# Two binder helices against a UPF0102 protein, one substitution at a time

The target is UPF0102 protein DCY10_02875 from Bacillota, a member of an uncharacterized protein family; the sequence shown may be only one domain of it.

Target sequence: MSTTSVGRGGEARAEAYLTERGYQLLRRNYRSGPREIDLIMQDGEVLVFVEVKARSKTRYGMPGEFVTPAKRRLLTLAAEAYLMEEGLPDVPARFDVVEVYLGTDKIRHIENAFDAT

The site centers on a target helix running from Arg73 to Met84. Leu74, Leu77, Ala78, Ala81 and Met84 give it a greasy face, while Arg73 and Glu80 add charge. On one side lie Ser32, Gly33, Pro34 and Arg35, from a strand and its adjoining loop. On the other is a loop from Leu88 to Val91, which includes the acidic Asp90.

The binder is a 94-residue minibinder that meets this site with its helices 2 and 3.

Starting design: DEIDRLFDELARIERLLQRYDLPGRYWAVFRRALRFLEFLRDAMEADAADRDPSPAGRRERAARREALDYFLDLSRKHISKLRRDVLREIRRQR

Co-folded model of the target and the binder:
Amino acid sequence: MSTTSVGRGGEARAEAYLTERGYQLLRRNYRSGPREIDLIMQDGEVLVFVEVKARSKTRYGMPGEFVTPAKRRLLTLAAEAYLMEEGLPDVPARFDVVEVYLGTDKIRHIENAFDAT
Amino acid sequence: DEIDRLFDELARIERLLQRYDLPGRYWAVFRRALRFLEFLRDAMEADAADRDPSPAGRRERAARREALDYFLDLSRKHISKLRRDVLREIRRQR
């Protein structure tokens, strides 16, 4: 979970990483009520909803953070709200997680981190 | 309950789309609204099954219910708009 300044730095790195891989930015920090999607990108014909996890190097050897089923459902609803509000047709979509390790150049990109619409 | 009423409303809209052979753009909005309501129903059912009595669990459920209430209101608004748009298009075609 990002803080205001640390989250923005990590989100900027995640955006740069994905842009270099050919993704196109559609939206930063999309809010649907109390839920926020960090980045919405396009990878070809696929909409990619991105959760960015910025990490410090203080937790040596920890496994990746787990996204609970409850969190997945709320993020899915926020993504569906985006599609409804923008009037977009039925397009393929997925959820990715990008882990950004602050103080290093390390980025871990987990494609299809959980089911999407 | 309100989820059931919204599904009933979508069923009525679907009949109008079929009856008056409305264009594909209305069907796309309909399918999106239906999918959203299906996800919302599943999320609300899962929330109702969460029984964690701890103070942290209670706060998490309260925040989740606030989010689900927001999404329910959003679904209601979008279905209402779709109905109005469909009826307007039917009148335009006459």

In the starting model, helix 2 lays Phe36, Phe39 and Leu40 along the target helix, while Arg31, Arg32 and Arg35 pair with target acids. Helix 3 brings Tyr70 to the Gly33 loop and Phe71 to the ground between Ser32 and Leu77.

Each step below starts from the reference, meaning the best design so far. Structures and effects alike are computed: the effects come from a structure prediction model's scoring of the interface, and no experiment has confirmed them.

## The Arg73 end and the far end of helix 3

Q: What happens when Ala43, in the middle of binder helix 2, becomes leucine (A43L)?

A: A43L is computed to be strongly unfavorable, so the reference stays as it is. The binder's Ala43 rests against target Arg73. Leu43 keeps that contact and reaches target Leu74, but binder Ala46 lets go of Arg73, and binder Arg64 and Ala67 both lose Leu74. The likely reason is size: the bulkier side chain seems to cost its neighbors more than it gains.

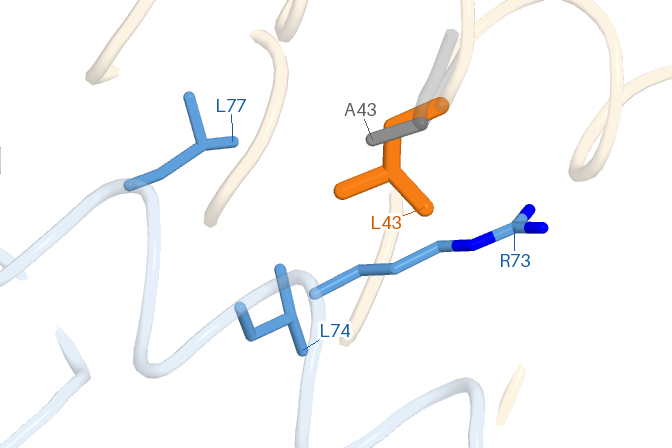
A43L beside target Arg73, Leu74 and Leu77, with the old side chain in gray, the new one in orange and the target's residues in blue. Only one of the repeated predictions is pictured each time, with dashes for its possible hydrogen bonds; only those that persist from model to model count as bonds in the text.

Q: What does A56R do near the start of binder helix 3?

A: A56R is predicted to leave binding about unchanged, and the reference is kept. Neither Ala56 nor Arg56 makes a lasting contact with the target. With nothing nearby to pair with, the added positive charge probably has little to act on.

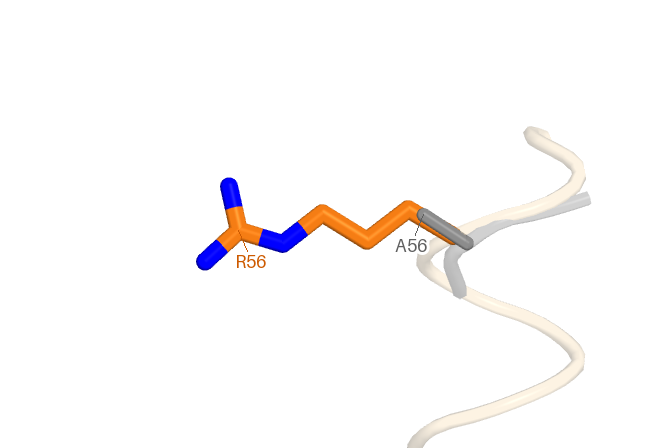
A56R on the binder, with no target residue close enough to be drawn.

Q: How does H78F, towards the end of binder helix 3, compare with the histidine?

A: The predicted effect of H78F is neutral, and the histidine remains in the reference. Both His78 and Phe78 lie against target Met84, and no other contact changes. Both are flat aromatic rings, which may be why the exchange matters so little.

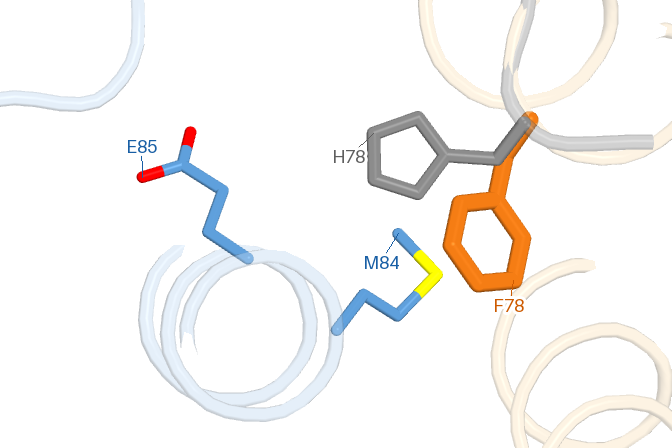
H78F beside target Met84 and Glu85.

## The greasy face and the neighboring strand

Q: What follows from F36W, which enlarges an aromatic side chain on binder helix 2?

A: F36W is predicted to diminish binding by a large margin, so Phe36 stays. Trp36 touches the same target residues as Phe36 did: Leu77, Glu80, Ala81 and Met84. The one recorded loss is elsewhere, where binder Leu74 gives up Met84. Tryptophan's greater bulk may be hard to fit here, but the contacts alone do not account for so large a drop.

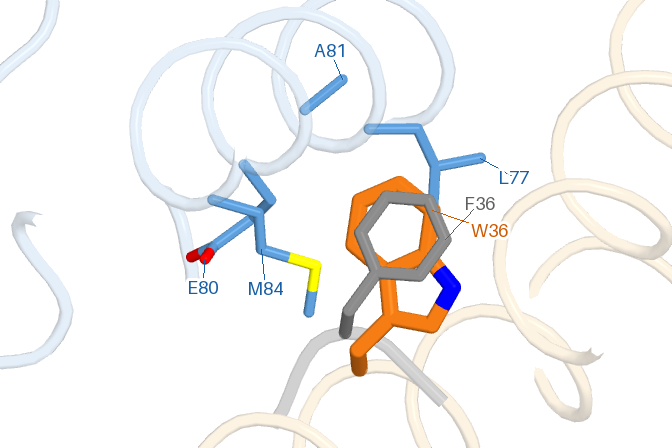
F36W beside target Leu77, Glu80, Ala81 and Met84.

Q: What does F71Y, which adds a hydroxyl group on binder helix 3, change?

A: F71Y is computed to be neither favorable nor unfavorable, and the reference keeps Phe71. The ring still covers target Ser32, Arg35, Leu77 and Ala78, and Tyr71 adds hydrogen bonds to Ser32 and to its backbone. Away from the site of change, binder Phe39 loses target Thr117. Perhaps the new bonds only repay the cost of burying a polar group.

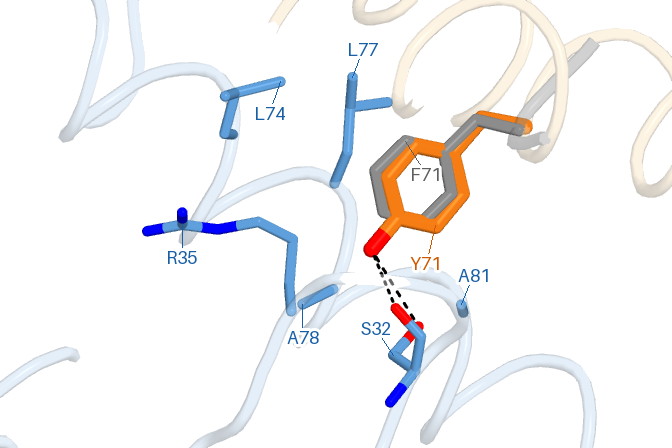
F71Y beside target Ser32, Arg35, Leu74, Leu77, Ala78 and Ala81.

Q: And F39V, which trades a ring for a small branched side chain on binder helix 2?

A: F39V is predicted to boost binding, and it is carried forward into a new reference. Phe39 lies against target Thr76, Glu80 and Thr117; Val39 keeps Thr76 and swaps the other two for Arg73 and Leu77. Nearby, binder Val29 gains Met84 and binder Arg32 gains a hydrogen bond to the backbone of Val91, while binder Phe36, Ala46 and Ala67 each lose a contact. A compact, nonpolar side chain seems to suit this spot better than a large ring.

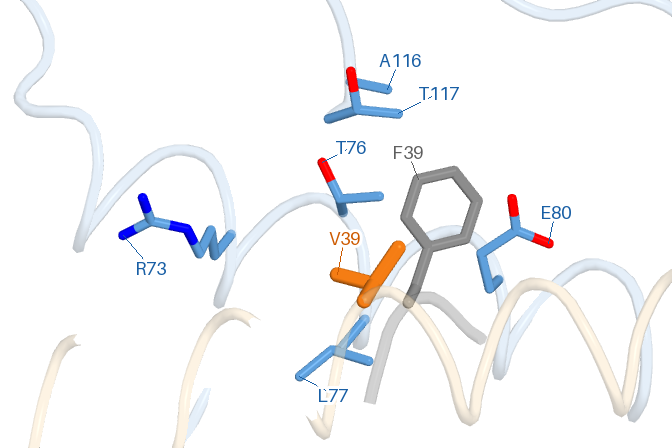
F39V beside target Arg73, Thr76, Leu77, Glu80, Ala116 and Thr117.

## The Gly33 loop and the Glu80 to Met84 stretch

Q: What does Y70T do where binder helix 3 faces the target's Gly33 loop?

A: The predicted effect of Y70T is strongly negative, and Tyr70 stays in the reference. Tyr70 covers target Ser32, Gly33 and Pro34 and hydrogen-bonds to the backbone of Gly33. Thr70 still touches Gly33 and Pro34, but it loses Ser32 and that hydrogen bond, and binder Ala67 loses Arg35. Threonine is probably too small to replace the tyrosine's broad ring.

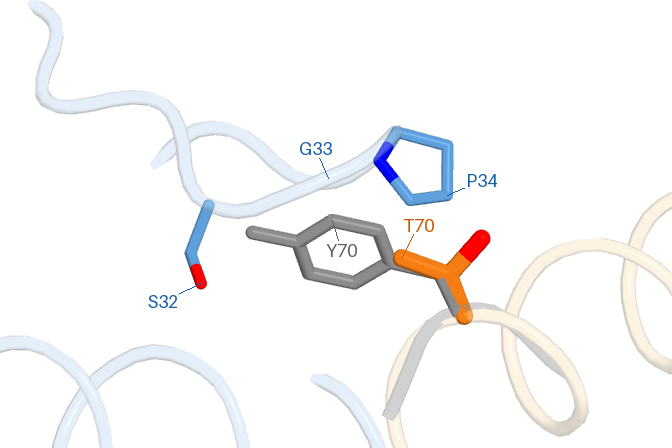
Y70T beside target Ser32, Gly33 and Pro34.

Q: On binder helix 2, what do A33K + R35M do together?

A: The pair is computed to be plainly unfavorable, and the reference is unchanged. Ala33 has no lasting target contact, whereas Lys33 reaches Met84. Arg35 forms a salt bridge with target Glu80 and touches Thr117; Met35 only rests against Glu80. Binder Arg31 also loses its salt bridge with Asp90, and binder Phe36 loses Ala81. Lost charge pairing may contribute, but the step cannot say which substitution is to blame.

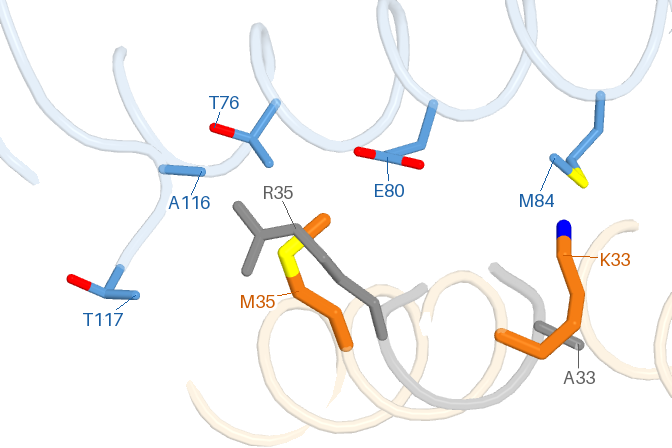
R35M and A33K beside target Thr76, Glu80, Met84, Ala116 and Thr117.

Q: What comes of E45R + H78W, one substitution on each binder helix?

A: Together they are predicted to make almost no difference, and neither enters the reference. Position 45 has no lasting target contact before or after. Trp78 keeps target Met84 and adds Ala81, while binder Phe36 loses Ala81 and binder Arg31 loses its salt bridge with Asp90. As with phenylalanine earlier, an aromatic ring at 78 still covers Met84, which may be what counts there.

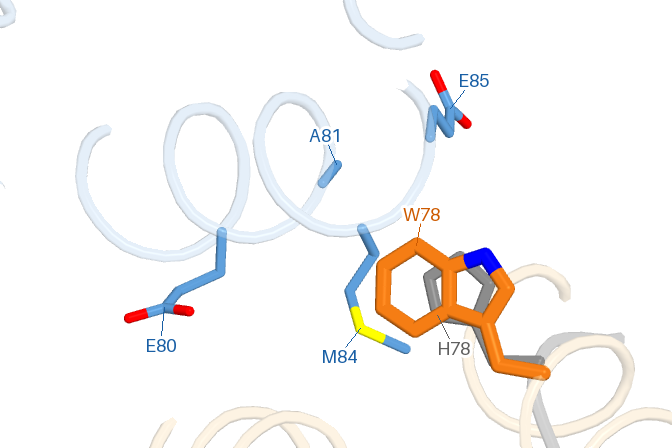
H78W beside target Glu80, Ala81, Met84 and Glu85.

## Back to Arg73 and Thr76

Q: What do A43K + R64H do near target Arg73 and Leu74?

A: The pair is predicted to diminish binding greatly, and the reference stands. Lys43 gains much on paper: besides Arg73, it touches target Thr76 and Leu77 and hydrogen-bonds to the backbone of Thr117. His64 keeps Leu74 and adds Ala70 and Arg73. Meanwhile binder Ala28 loses Pro89, Val29 loses Met84 and Arg31 loses its salt bridge with Asp90. As with leucine, a long side chain at 43 may simply be too big, though R64H could share the blame.

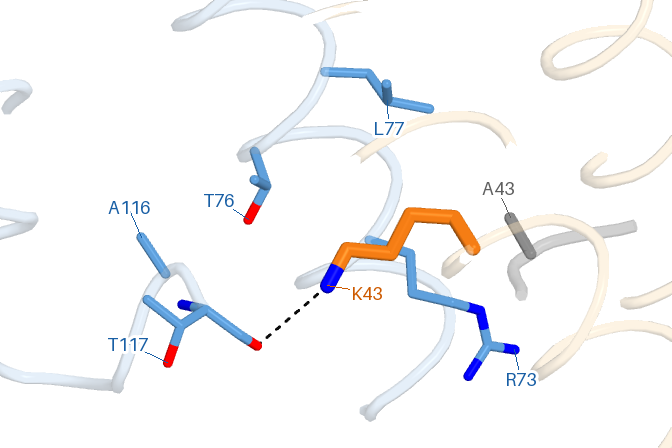
A43K beside target Arg73, Thr76, Leu77, Ala116 and Thr117.

Q: What do V39N + E66D do, the first on binder helix 2 and the second on helix 3?

A: The predicted effect is plainly negative, and Val39 and Glu66 remain. Val39 lies against target Arg73, Thr76 and Leu77; Asn39 gives up all three for a hydrogen bond to Glu80. Position 66 merely grazes Pro34 with either residue. Binder Arg32 also loses its salt bridge with Glu80 and its bond to the backbone of Val91. A polar side chain is probably a poor stand-in for valine beside Leu77, although the two substitutions are not tested apart.

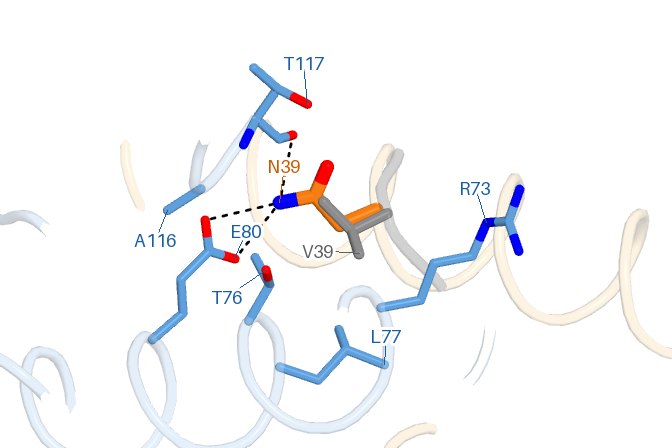
V39N beside target Arg73, Thr76, Leu77, Glu80, Ala116 and Thr117.

## The ground between Ser32, Arg35 and Leu77

Q: What happens when F71L + L74A trim two side chains on binder helix 3?

A: F71L + L74A is computed to be very unfavorable, so both original residues are retained. Phe71 covers target Ser32, Arg35, Leu77 and Ala78, while Leu74 only brushes Ser32 and Ala81. With both trimmed, the model no longer places the binder reliably, so the new contacts cannot be read. Lost nonpolar bulk is a plausible cause, but the two losses cannot be separated.

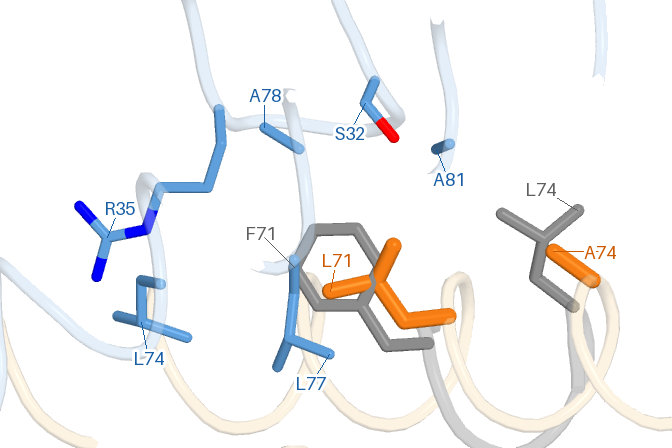
F71L and L74A beside target Ser32, Arg35, Leu74, Leu77, Ala78 and Ala81.

Q: What does F71Q do, with a polar side chain in place of the ring?

A: F71Q is predicted to weaken binding severely, and Phe71 stays. Gln71 hydrogen-bonds to target Ser32 and to its backbone, much as Tyr71 did, yet of the old packing it keeps only Leu77. Binder Ala67 loses Arg35 as well. Since tyrosine made similar bonds at no net cost, the missing ring is the likelier reason for the drop.

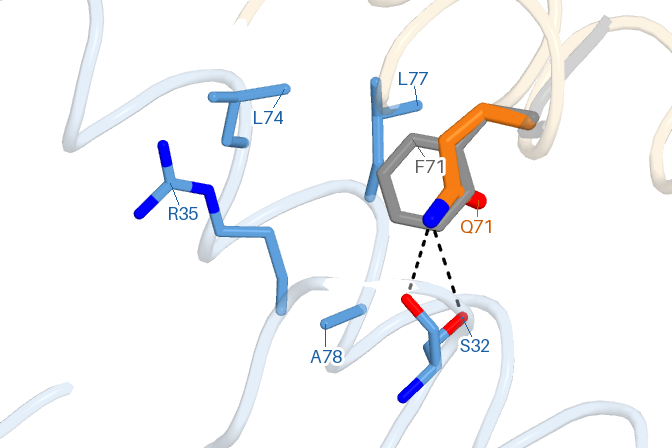
F71Q beside target Ser32, Arg35, Leu74, Leu77 and Ala78.

Q: What do A67D + F71Y do, pairing a new acid with a familiar tyrosine?

A: The combination is computed to be unfavorable by a plain margin, and the reference does not change. Ala67 rests against target Pro34 and Arg35. Asp67 forms a salt bridge with Arg35, keeps Pro34 and adds Leu74. Tyr71 retains all of the phenylalanine's contacts, adds Leu74 and hydrogen-bonds to the backbone of Ser32. Nothing in these contacts explains the decline.

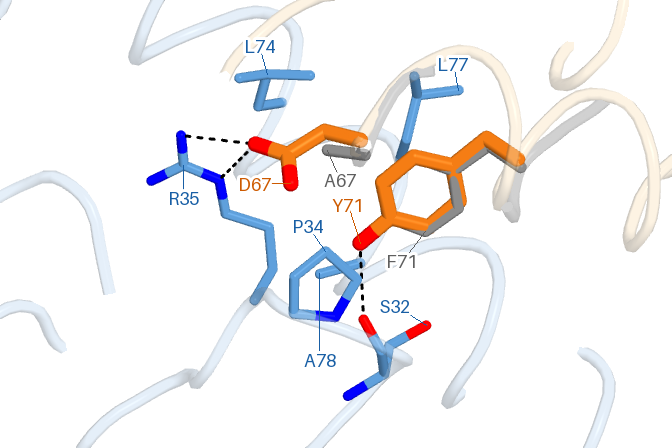
F71Y and A67D beside target Ser32, Pro34, Arg35, Leu74, Leu77 and Ala78.

Q: What do R35F + A67E do, with a ring on binder helix 2 and a longer acid on helix 3?

A: R35F + A67E is predicted to strengthen binding, and both substitutions are carried into a new reference. Phe35 gives up the arginine's salt bridge with target Glu80 and its contact with Thr117, but lies against Thr76 and Glu80. Glu67 forms a salt bridge with target Arg35, keeps Pro34 and adds Leu74. Binder Tyr70 also gains a hydrogen bond to Ser32. The opposite charges of Glu67 and Arg35 suit each other, but Asp67 had that pairing too, and the gain cannot be assigned to either substitution.

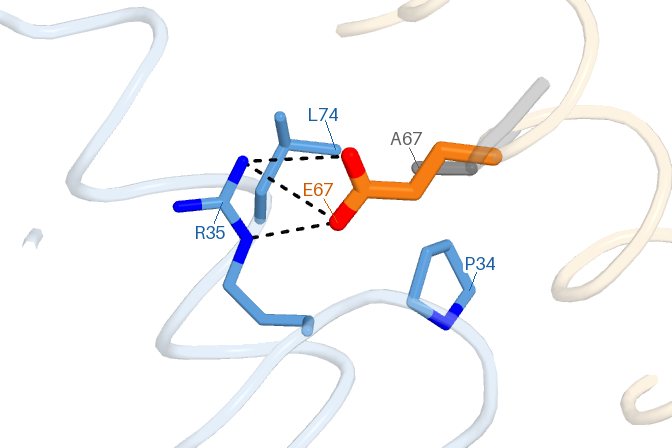
A67E beside target Pro34, Arg35 and Leu74.

## Leu77 and the helix flanks

Q: What does L40K do, putting a charge on binder helix 2 opposite target Leu77?

A: The predicted effect of L40K is strongly negative, and Leu40 stays in the reference. Lys40 still touches Leu77 and even forms a salt bridge with target Glu80. Elsewhere, binder Ala28 loses Pro89 and binder Val29 loses Met84. Setting a charged group against a greasy leucine is the probable cost, one the new salt bridge does not seem to cover.

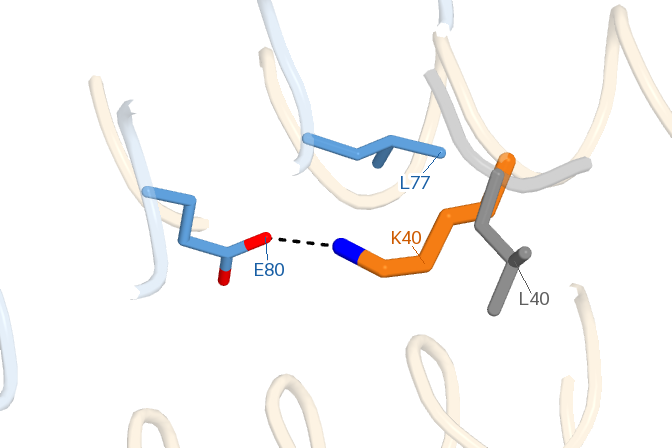
L40K beside target Leu77 and Glu80.

Q: What does R76K, a swap of one positive charge for another on binder helix 3, do?

A: R76K is computed to be essentially neutral, and Arg76 is kept. Neither residue has a lasting target contact, though binder Phe71 now touches Ser32. With the charge preserved and the target out of reach, little change is to be expected.

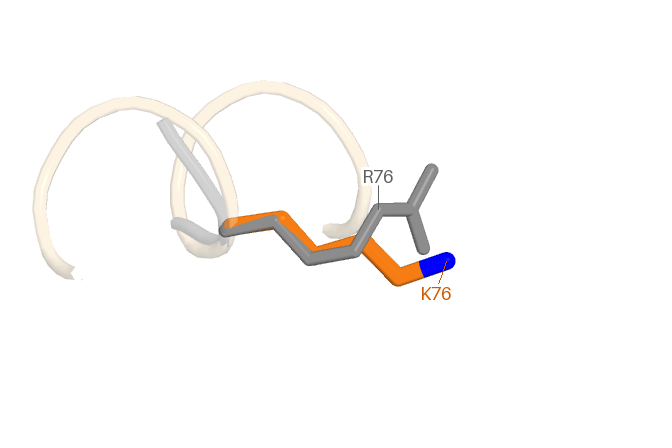
R76K on the binder, with no target residue close enough to be drawn.

Q: What does D42N do, removing a negative charge from binder helix 2?

A: D42N is predicted to leave binding much as it was, and Asp42 remains. Both residues only skim target Arg73. Binder Phe35 gains Ala116 and binder Phe71 gains Ser32, with no clear benefit. The contact with Arg73 is probably too slight for the lost charge to matter.

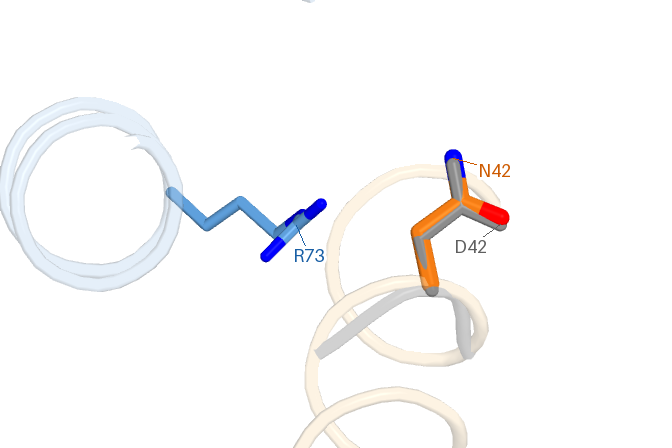
D42N beside target Arg73.

## The design that results

The overall best design is the start plus F39V, R35F and A67E, and it is predicted to bind far better than the start.

Final design: DEIDRLFDELARIERLLQRYDLPGRYWAVFRRALFFLEVLRDAMEADAADRDPSPAGRRERAARREELDYFLDLSRKHISKLRRDVLREIRRQR

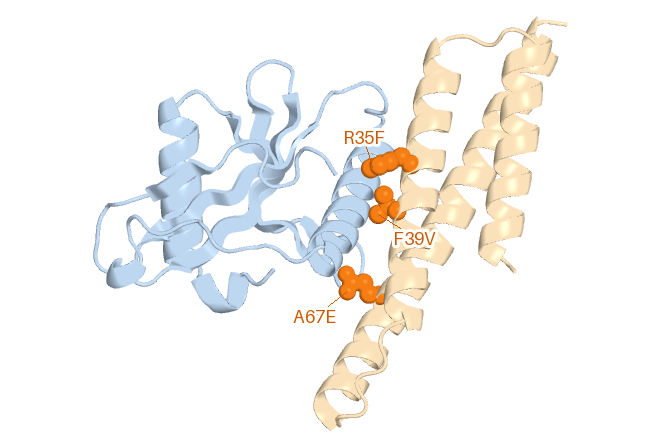
The whole final complex, with the target in pale blue, the binder in pale orange and the side chains that differ from the start as orange spheres.

## What this target wants from a binder

The predictions favor a snug, mostly nonpolar helix 2 along the target's Arg73 to Met84 helix. Position 36 favors phenylalanine over the larger tryptophan. Position 40, against Leu77, favors leucine over lysine. Position 39 favors valine over phenylalanine; asparagine also did poorly there, though only alongside E66D. Position 43 favors alanine: leucine alone fared much worse, as did lysine paired with R64H.

On helix 3, Tyr70 looks important at the Gly33 loop, where threonine falls well short. Position 71 favors an aromatic ring, with phenylalanine and tyrosine about equal when tested alone and glutamine far behind. Position 78 accepts histidine or phenylalanine against Met84, and probably tryptophan.

Positions 35 and 67 call for more caution. Phe35 with Glu67 is favored as a pair, but neither was tested alone. Met35 and Asp67 appeared in weaker combinations whose other members may have played a part. Arg32, never varied here, keeps its salt bridge with Glu80 and its hydrogen bonds to the backbone of the Pro89 to Val91 loop in the final model, so it seems sensible to leave it in place.

The predictions warn against extra bulk where the helices sit close, and against giving up nonpolar packing for a polar contact. New hydrogen bonds and salt bridges often appeared in designs that scored no better. Substitutions at positions that scarcely meet the target, such as 42, 56 and 76, offer little either way.